Interviewer: The binder covers a patch of loops and short helices on BioD, the ATP-dependent dethiobiotin synthetase from Planctomycetia.

The target is: MLFVTGTDTAVGKTHAATVLLHELQRLGFQVGVYKPVCSGAEIDAADAVAPASAQQYFWSDIRRLQRACALPATITDICPQRFLAPLAPNVAAAAEGRQVDDDLLSGGLDAWQNRCEFMLIEGAGGLYCPLSDRSTVFDLLQQLNCPVIVVAGNRLGVISHTRMTVELLRQSGRSVAGIILNEIVPPDPGDDDVSRSGNALQLQKWLPEIPLLQIGWNGTHLQSADCRLSVQEWLTATAAAAAHCWKTRMNTEVDARS

The starting 83-residue minibinder is: MSKKFPKSLFGILNDEQSENFEQAFKNAKDNDYAQAGLAALIKKFATPEHKQELHDYIEELKEEAEEEGDEENIEFYEELLKL

Folding the sequences together gives this model.
């Protein structure tokens, strides 16, 4: 299992997850995708002219993960708990007369048994984002005990937000496999992008032991921020760690059922 | 006595989903999250064609709440009718 978390909302976590998934699949890995809970439905643009009673809802993150995944997967396989309102999952669930099922947050992974080499799991917001009335992303991460990738949006404040996220993960005993610095602002023709280059250098300075990768604006590939880091070698090592964690979980779950 | 929540209001709902929405509306006074979420859903998904159906449903809930003296739900339903 490999968990993709963000420093905050709107850092491009889903985009980074799809780029990472494509890179892993290009190397021949069979990777499942999972989002524990999703809120904020949209109406399909193709259905926008249909009568409201014929409209179909989708969740952008789930649709993007499904389209990027080479393995056959239903929307329910990817995200068993989906809510309409564009609010935190526990609030959105209440509007539908529901609650987020805490056991299903991790239990939904069981649908992927024997279907993949490992799972790519996308979180919601940052580490302290509520998933239910009782659990945050961080609580789920501690339960799963798998390698973590931190997606950071390249904007003012990224150094502080990334360091806080990484330090919390490390103090809890979580493995941080890497940081993906994602461009979230279109390039300005008059902007030499010095600020973005500066943030990459600062992250390397303050977190030199953690692999740093980058995705350009609307980029489709991972790039190394460190000339000594091979992206292919990092992907291979990360996949190996994720596969080990996934096999360990599947063995533990079988023993617990007996 | 309760009118069923319209299955067409937020797309095509099954009976379980409609019943869950009914419970969210009726218990809204006890759940600030349900109040915020219902308001957000109505703002986002209630089409012009469904506004009358929604209005009629909420008016019936308000009448029931008035008969029961449920001032908190009355206030909430009045807020929703302004959307």

What is that surface like?

Designer: Largely nonpolar. One side runs from target A41 to Y57, the other from L84 to G97, and the binder's second helix spans both. All structures and binding changes here come from computation, not the lab.

Interviewer: The first round edits the binder with S8E, D32P, A36Q and H50R. How is the predicted favourability of binding affected?

Designer: It goes up, and this becomes the running best. In helix 3, H50 only touches target A52; the longer arginine also hydrogen-bonds to Q55 and Y57. Loop residue E8 reaches target S53, Q36 in helix 2 settles against L87 and V91, and P32 makes no steady contact. Binder G11 and K44 lose hydrogen bonds, and no single edit can claim the gain.

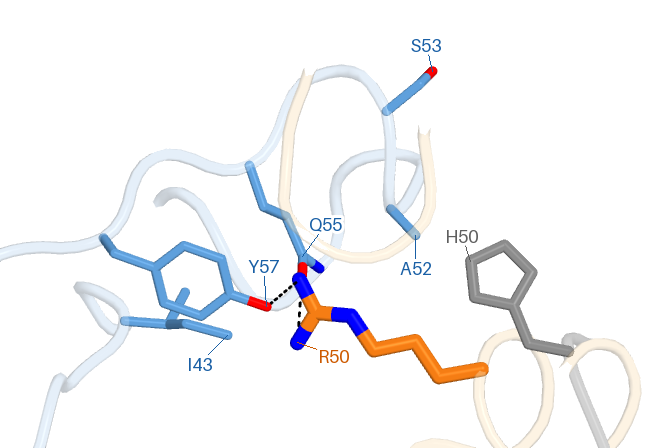
H50R near target A52, Q55 and Y57, with the old side chain gray, the new orange and target residues blue. Here and below, any dashes link polar atoms that lie close in one sampled model; the text follows the consensus of the predictions, so the two can differ.

Interviewer: What do N31H, A34W, Q36W and L38F do to binding strength?

Designer: Predicted strength falls sharply, leaving no reliable pose. Loop residue N31 grazes target A94, while the other three, in helix 2, lie against L87, V91, A94 and A95. The larger rings plausibly crowd that surface.

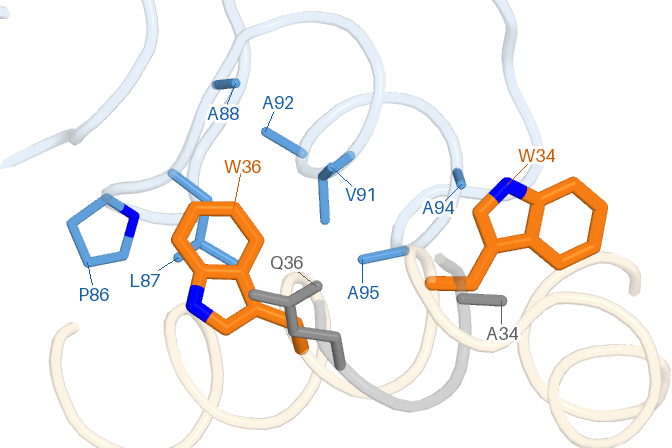
A34W and Q36W, overlaid on the earlier pose, near target L87, V91 and A94.

Interviewer: Is L9I with F45Y an improvement or a regression?

Designer: A predicted regression. Tyrosine, in helix 2, hydrogen-bonds to the backbone of target A41 and L84 but loses phenylalanine's packing against I43 and L84. Loop position 9 loses its faint touch on target A52 and Y57. Either loss could matter.

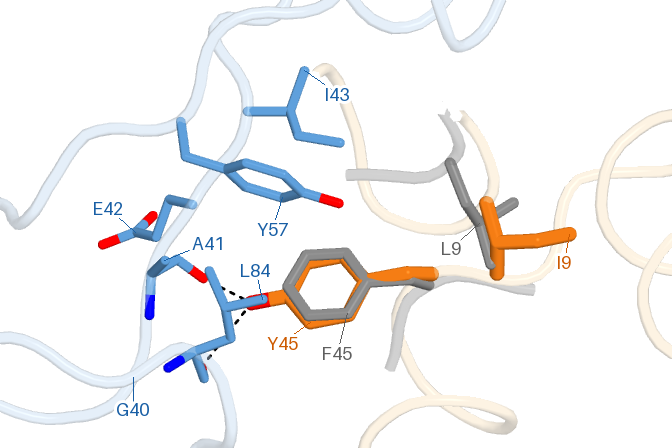
F45Y and L9I with target A41, I43, Y57 and L84.

Interviewer: How does favourability respond to A24H and Q36F?

Designer: It drops steeply in the prediction, with no dependable placement. A24, in helix 1, skims target A94 through G97, and Q36 rests on L87 and V91. Perhaps there is too little room for rings.

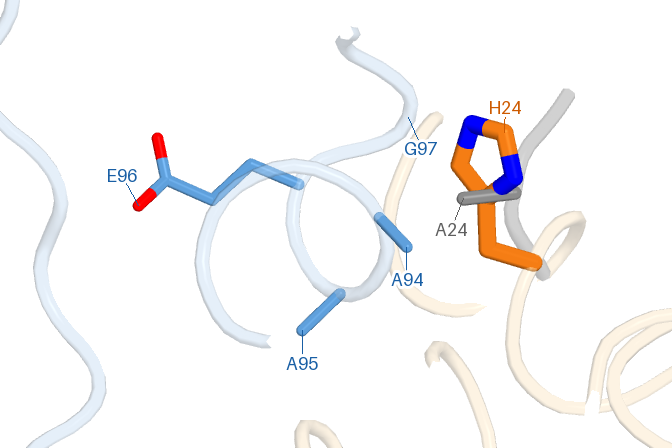
A24H beside target A94, A95, E96 and G97.

Interviewer: What is the impact of E8K, F21E, A40S and E53R on strength?

Designer: A large predicted decrease, and the pose becomes uncertain. F21E in helix 1 puts an acid where a ring meets target E96, possibly causing repulsion. A40S adds polarity against target L87, and E8K reverses the charge beside S53. Binder E53, in helix 3, has no regular partner.

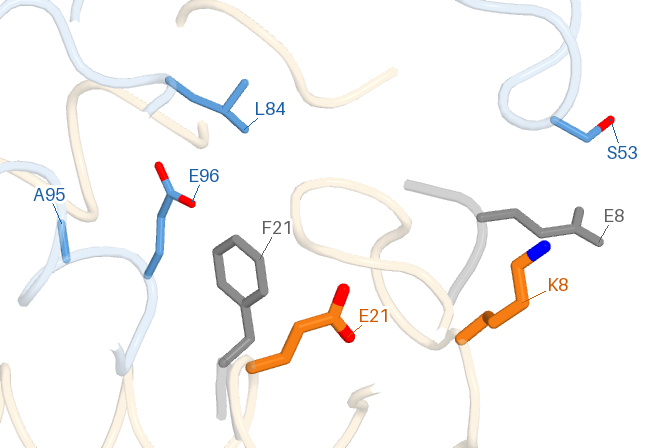
F21E and E8K with target S53, A95 and E96.

Interviewer: Do F10M and Y33L improve on the running best?

Designer: They are predicted to be much worse. Loop residue F10 lies against target Y57 and L84; methionine trades that for a backbone hydrogen bond to Y57. In helix 2, leucine still meets target V91, so I suspect the missing F10 ring.

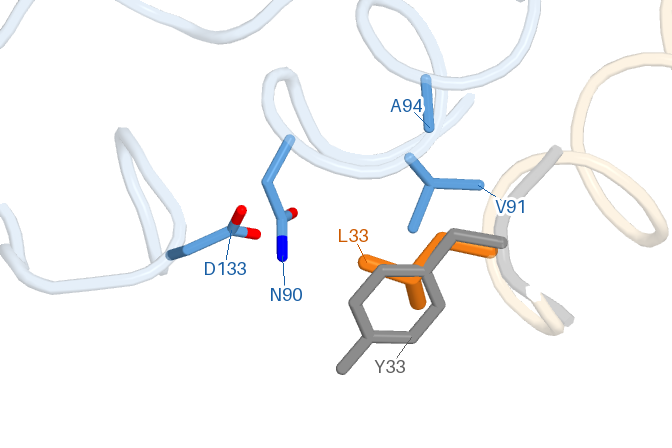
Y33L near target V91, A94 and D133.

Interviewer: Do E8V and F21M shift favourability?

Designer: It is essentially unaffected in the model, and the running best stays. Valine still touches target S53 and methionine still touches E96, suggesting that neither contact needs that exact side chain.

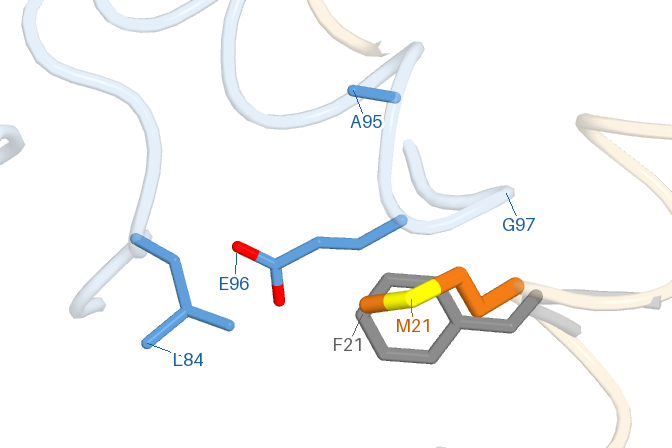
F21M beside target A95, E96 and G97.

Interviewer: What happens to strength with L9V, G11W, F45Y and R50Q?

Designer: It is expected to decrease. Loop residue W11 gains packing and hydrogen bonds around target A52 and Q55, and Y45 again bonds to the target backbone. But the shorter Q50 loses arginine's bonds to Q55 and Y57, while binder V9 and E8 lose touch. The additions apparently don't compensate.

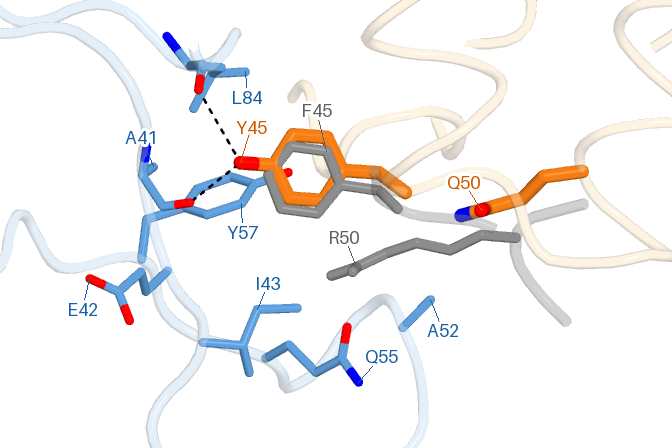
F45Y and R50Q with target A41, A52, Q55, Y57 and L84.

Interviewer: Improvement or regression for E8R and L41F?

Designer: A large predicted regression, without a trustworthy pose. Binder L41, in helix 2, fits against target L84 and A85, where a rigid ring may not. The charge reversal beside target S53 could also contribute.

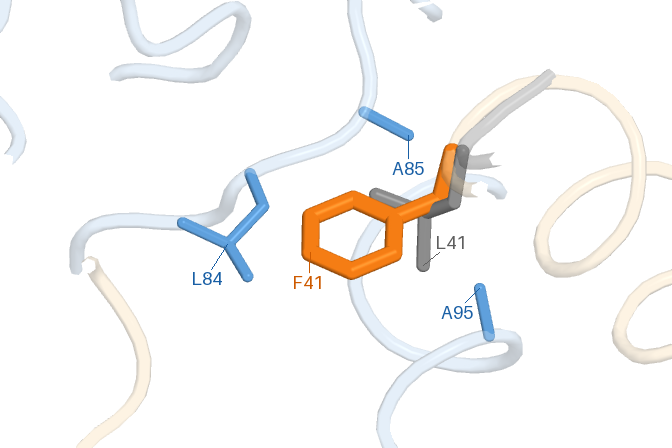
L41F, overlaid on the earlier pose, near target L84 and A85.

Interviewer: How do Y33D and E79K affect favourability?

Designer: Computed favourability rises, and both carry forward. Aspartate keeps tyrosine's contact with target V91 but sits near D133, a like charge. K79, in helix 4, has no steady target contact. The contacts don't explain this gain.

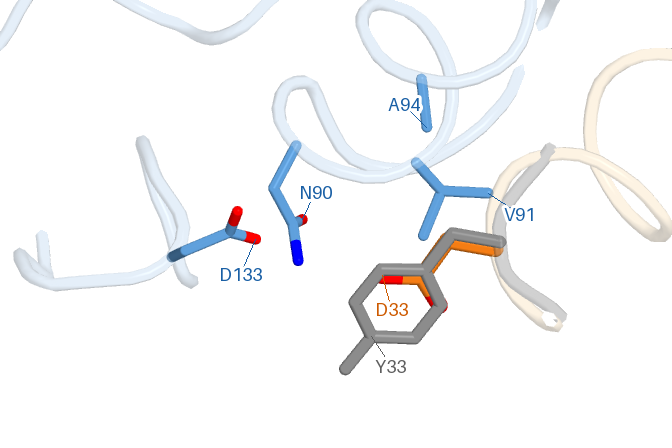
Y33D near target V91 and D133.

Interviewer: And the impact of D33K with A40F on strength?

Designer: Predicted strength decreases greatly, even though K33 forms a salt bridge with target D133. F40, in helix 2, meets target P86 instead of L87, and binder F10 and F45 both lose L84. The bulkier residue may pry those rings away.

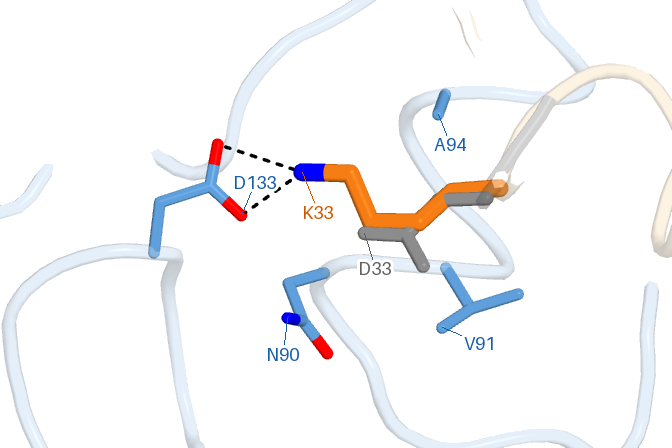
D33K near target V91, A94 and D133.

Interviewer: How do G11I, Q36W, A40Y and R50F compare with the running best?

Designer: A major predicted regression. The binder shifts, helix 1 gaining contacts around target A94 to G97. Position 36 loses target V91, position 40 leaves L87 for A85 and P86, and I11 and F50 hold nothing steadily. Extra bulk and arginine's lost hydrogen bonds are both plausible causes.

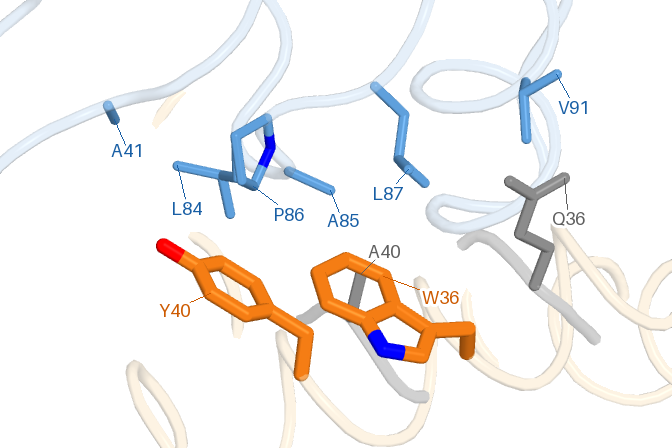
A40Y and Q36W near target A85, P86, L87 and V91.

Interviewer: Which way does favourability move with I12N and E22D?

Designer: Up, by prediction, giving a new running best. Loop residue I12 only brushes target S53, whereas asparagine's amide hydrogen-bonds to its backbone. Binder E8 gains a backbone bond there too, though F45 loses target L84. D22, in helix 1, has no steady partner, so N12 is the likelier contributor.

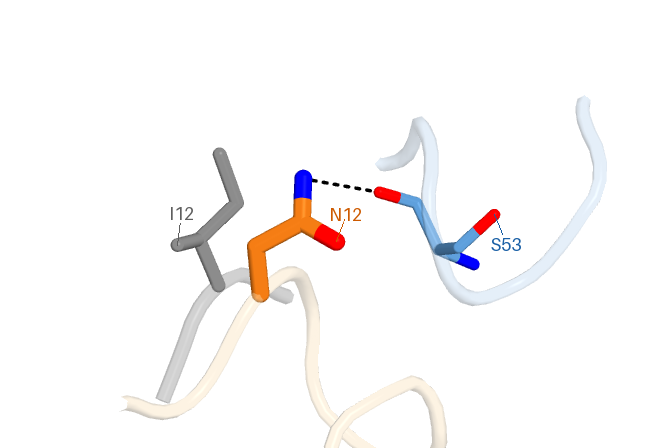
I12N beside target S53.

Interviewer: What do L9R, A24P, Q36E and L38Y do to strength?

Designer: It falls heavily in the model, which cannot place the binder with confidence. Proline may disrupt helix 1, E36 brings charge to target L87 and V91, Y38 adds bulk at A95, and R9 adds charge near Y57. Any could be responsible.

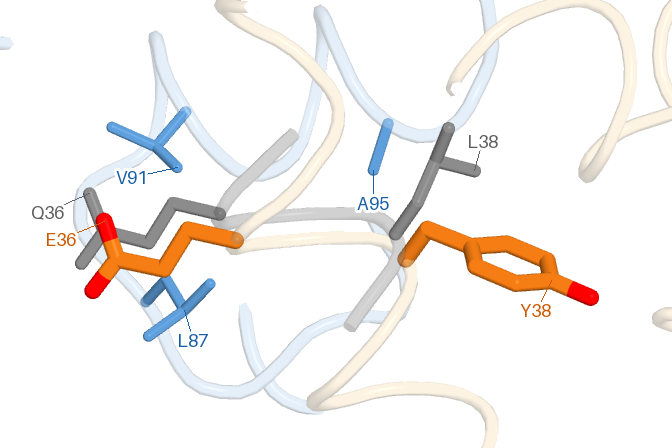
Q36E and L38Y near target L87, V91 and A95.

Interviewer: Are E8H and N20K a step forward or back?

Designer: A long step back, as predicted. H8 still touches target S53 but lacks the backbone hydrogen bond. In helix 1, lysine meets target G97 as asparagine does, and binder K44 regains a bond to target A41. These modest changes don't account for the size of the drop.

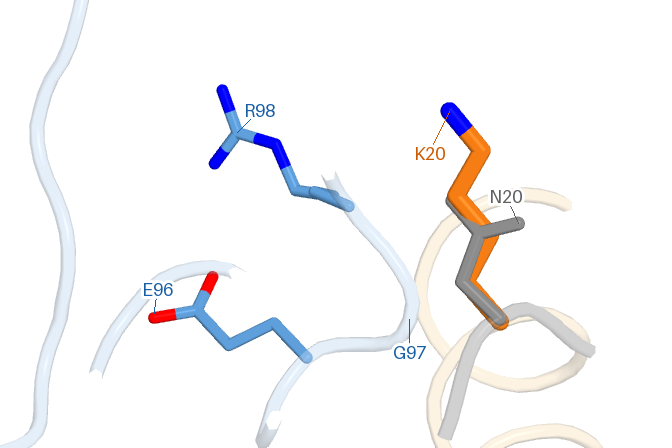
N20K near target E96, G97 and R98.

Interviewer: How is favourability affected by L9V and L38F?

Designer: Predicted favourability goes down. F38 keeps leucine's contact with target A95, but V9 loses touch. Binder F10 swaps its packing on target Y57 and L84 for a backbone bond, and E8 loses its bond to S53, though F45 regains L84. L9 may help position this loop.

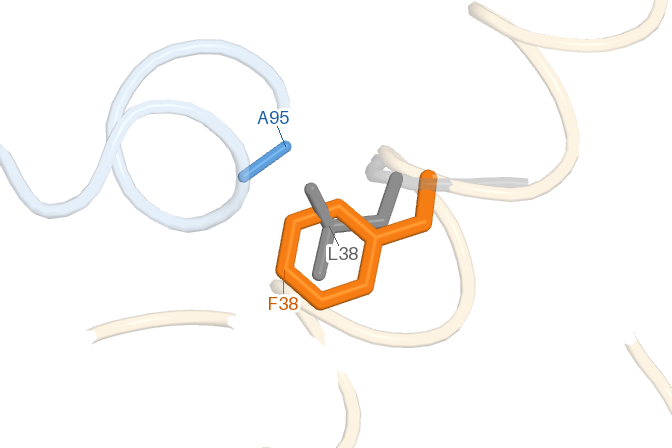
L38F beside target A95.

Interviewer: Which design is best overall?

Designer: The one carrying S8E, I12N, E22D, D32P, Y33D, A36Q, H50R and E79K. It is predicted to bind far better than the start, with a confidently modelled interface.

Its sequence is: MSKKFPKELFGNLNDEQSENFDQAFKNAKDNPDAQQGLAALIKKFATPERKQELHDYIEELKEEAEEEGDEENIEFYEKLLKL

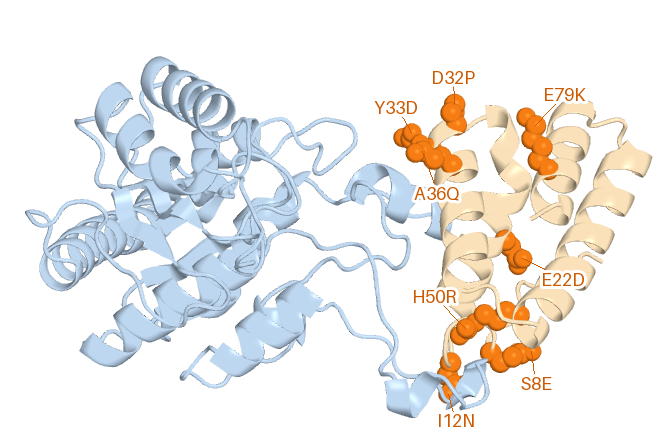
The final complex, target pale blue and binder pale orange, with side chains that differ from the start as orange spheres.

Interviewer: So what does this target want?

Designer: The predictions favor a close-fitting helix 2: small A34 and A40 against target A94 and L87, leucines 38 and 41 against A95 and L84, and neutral Q36 over L87 and V91. They favor phenylalanines at binder positions 10 and 45 around target Y57, with L9 retained. At the polar edge, they favor N12 and E8 bonding to target S53's backbone, and R50 reaching Q55 and Y57.

They disfavor added rings at binder positions 34 to 41 and positive residues at 8, and a salt bridge to target D133 guarantees nothing. Since every edit comes in a group, these preferences remain inferences.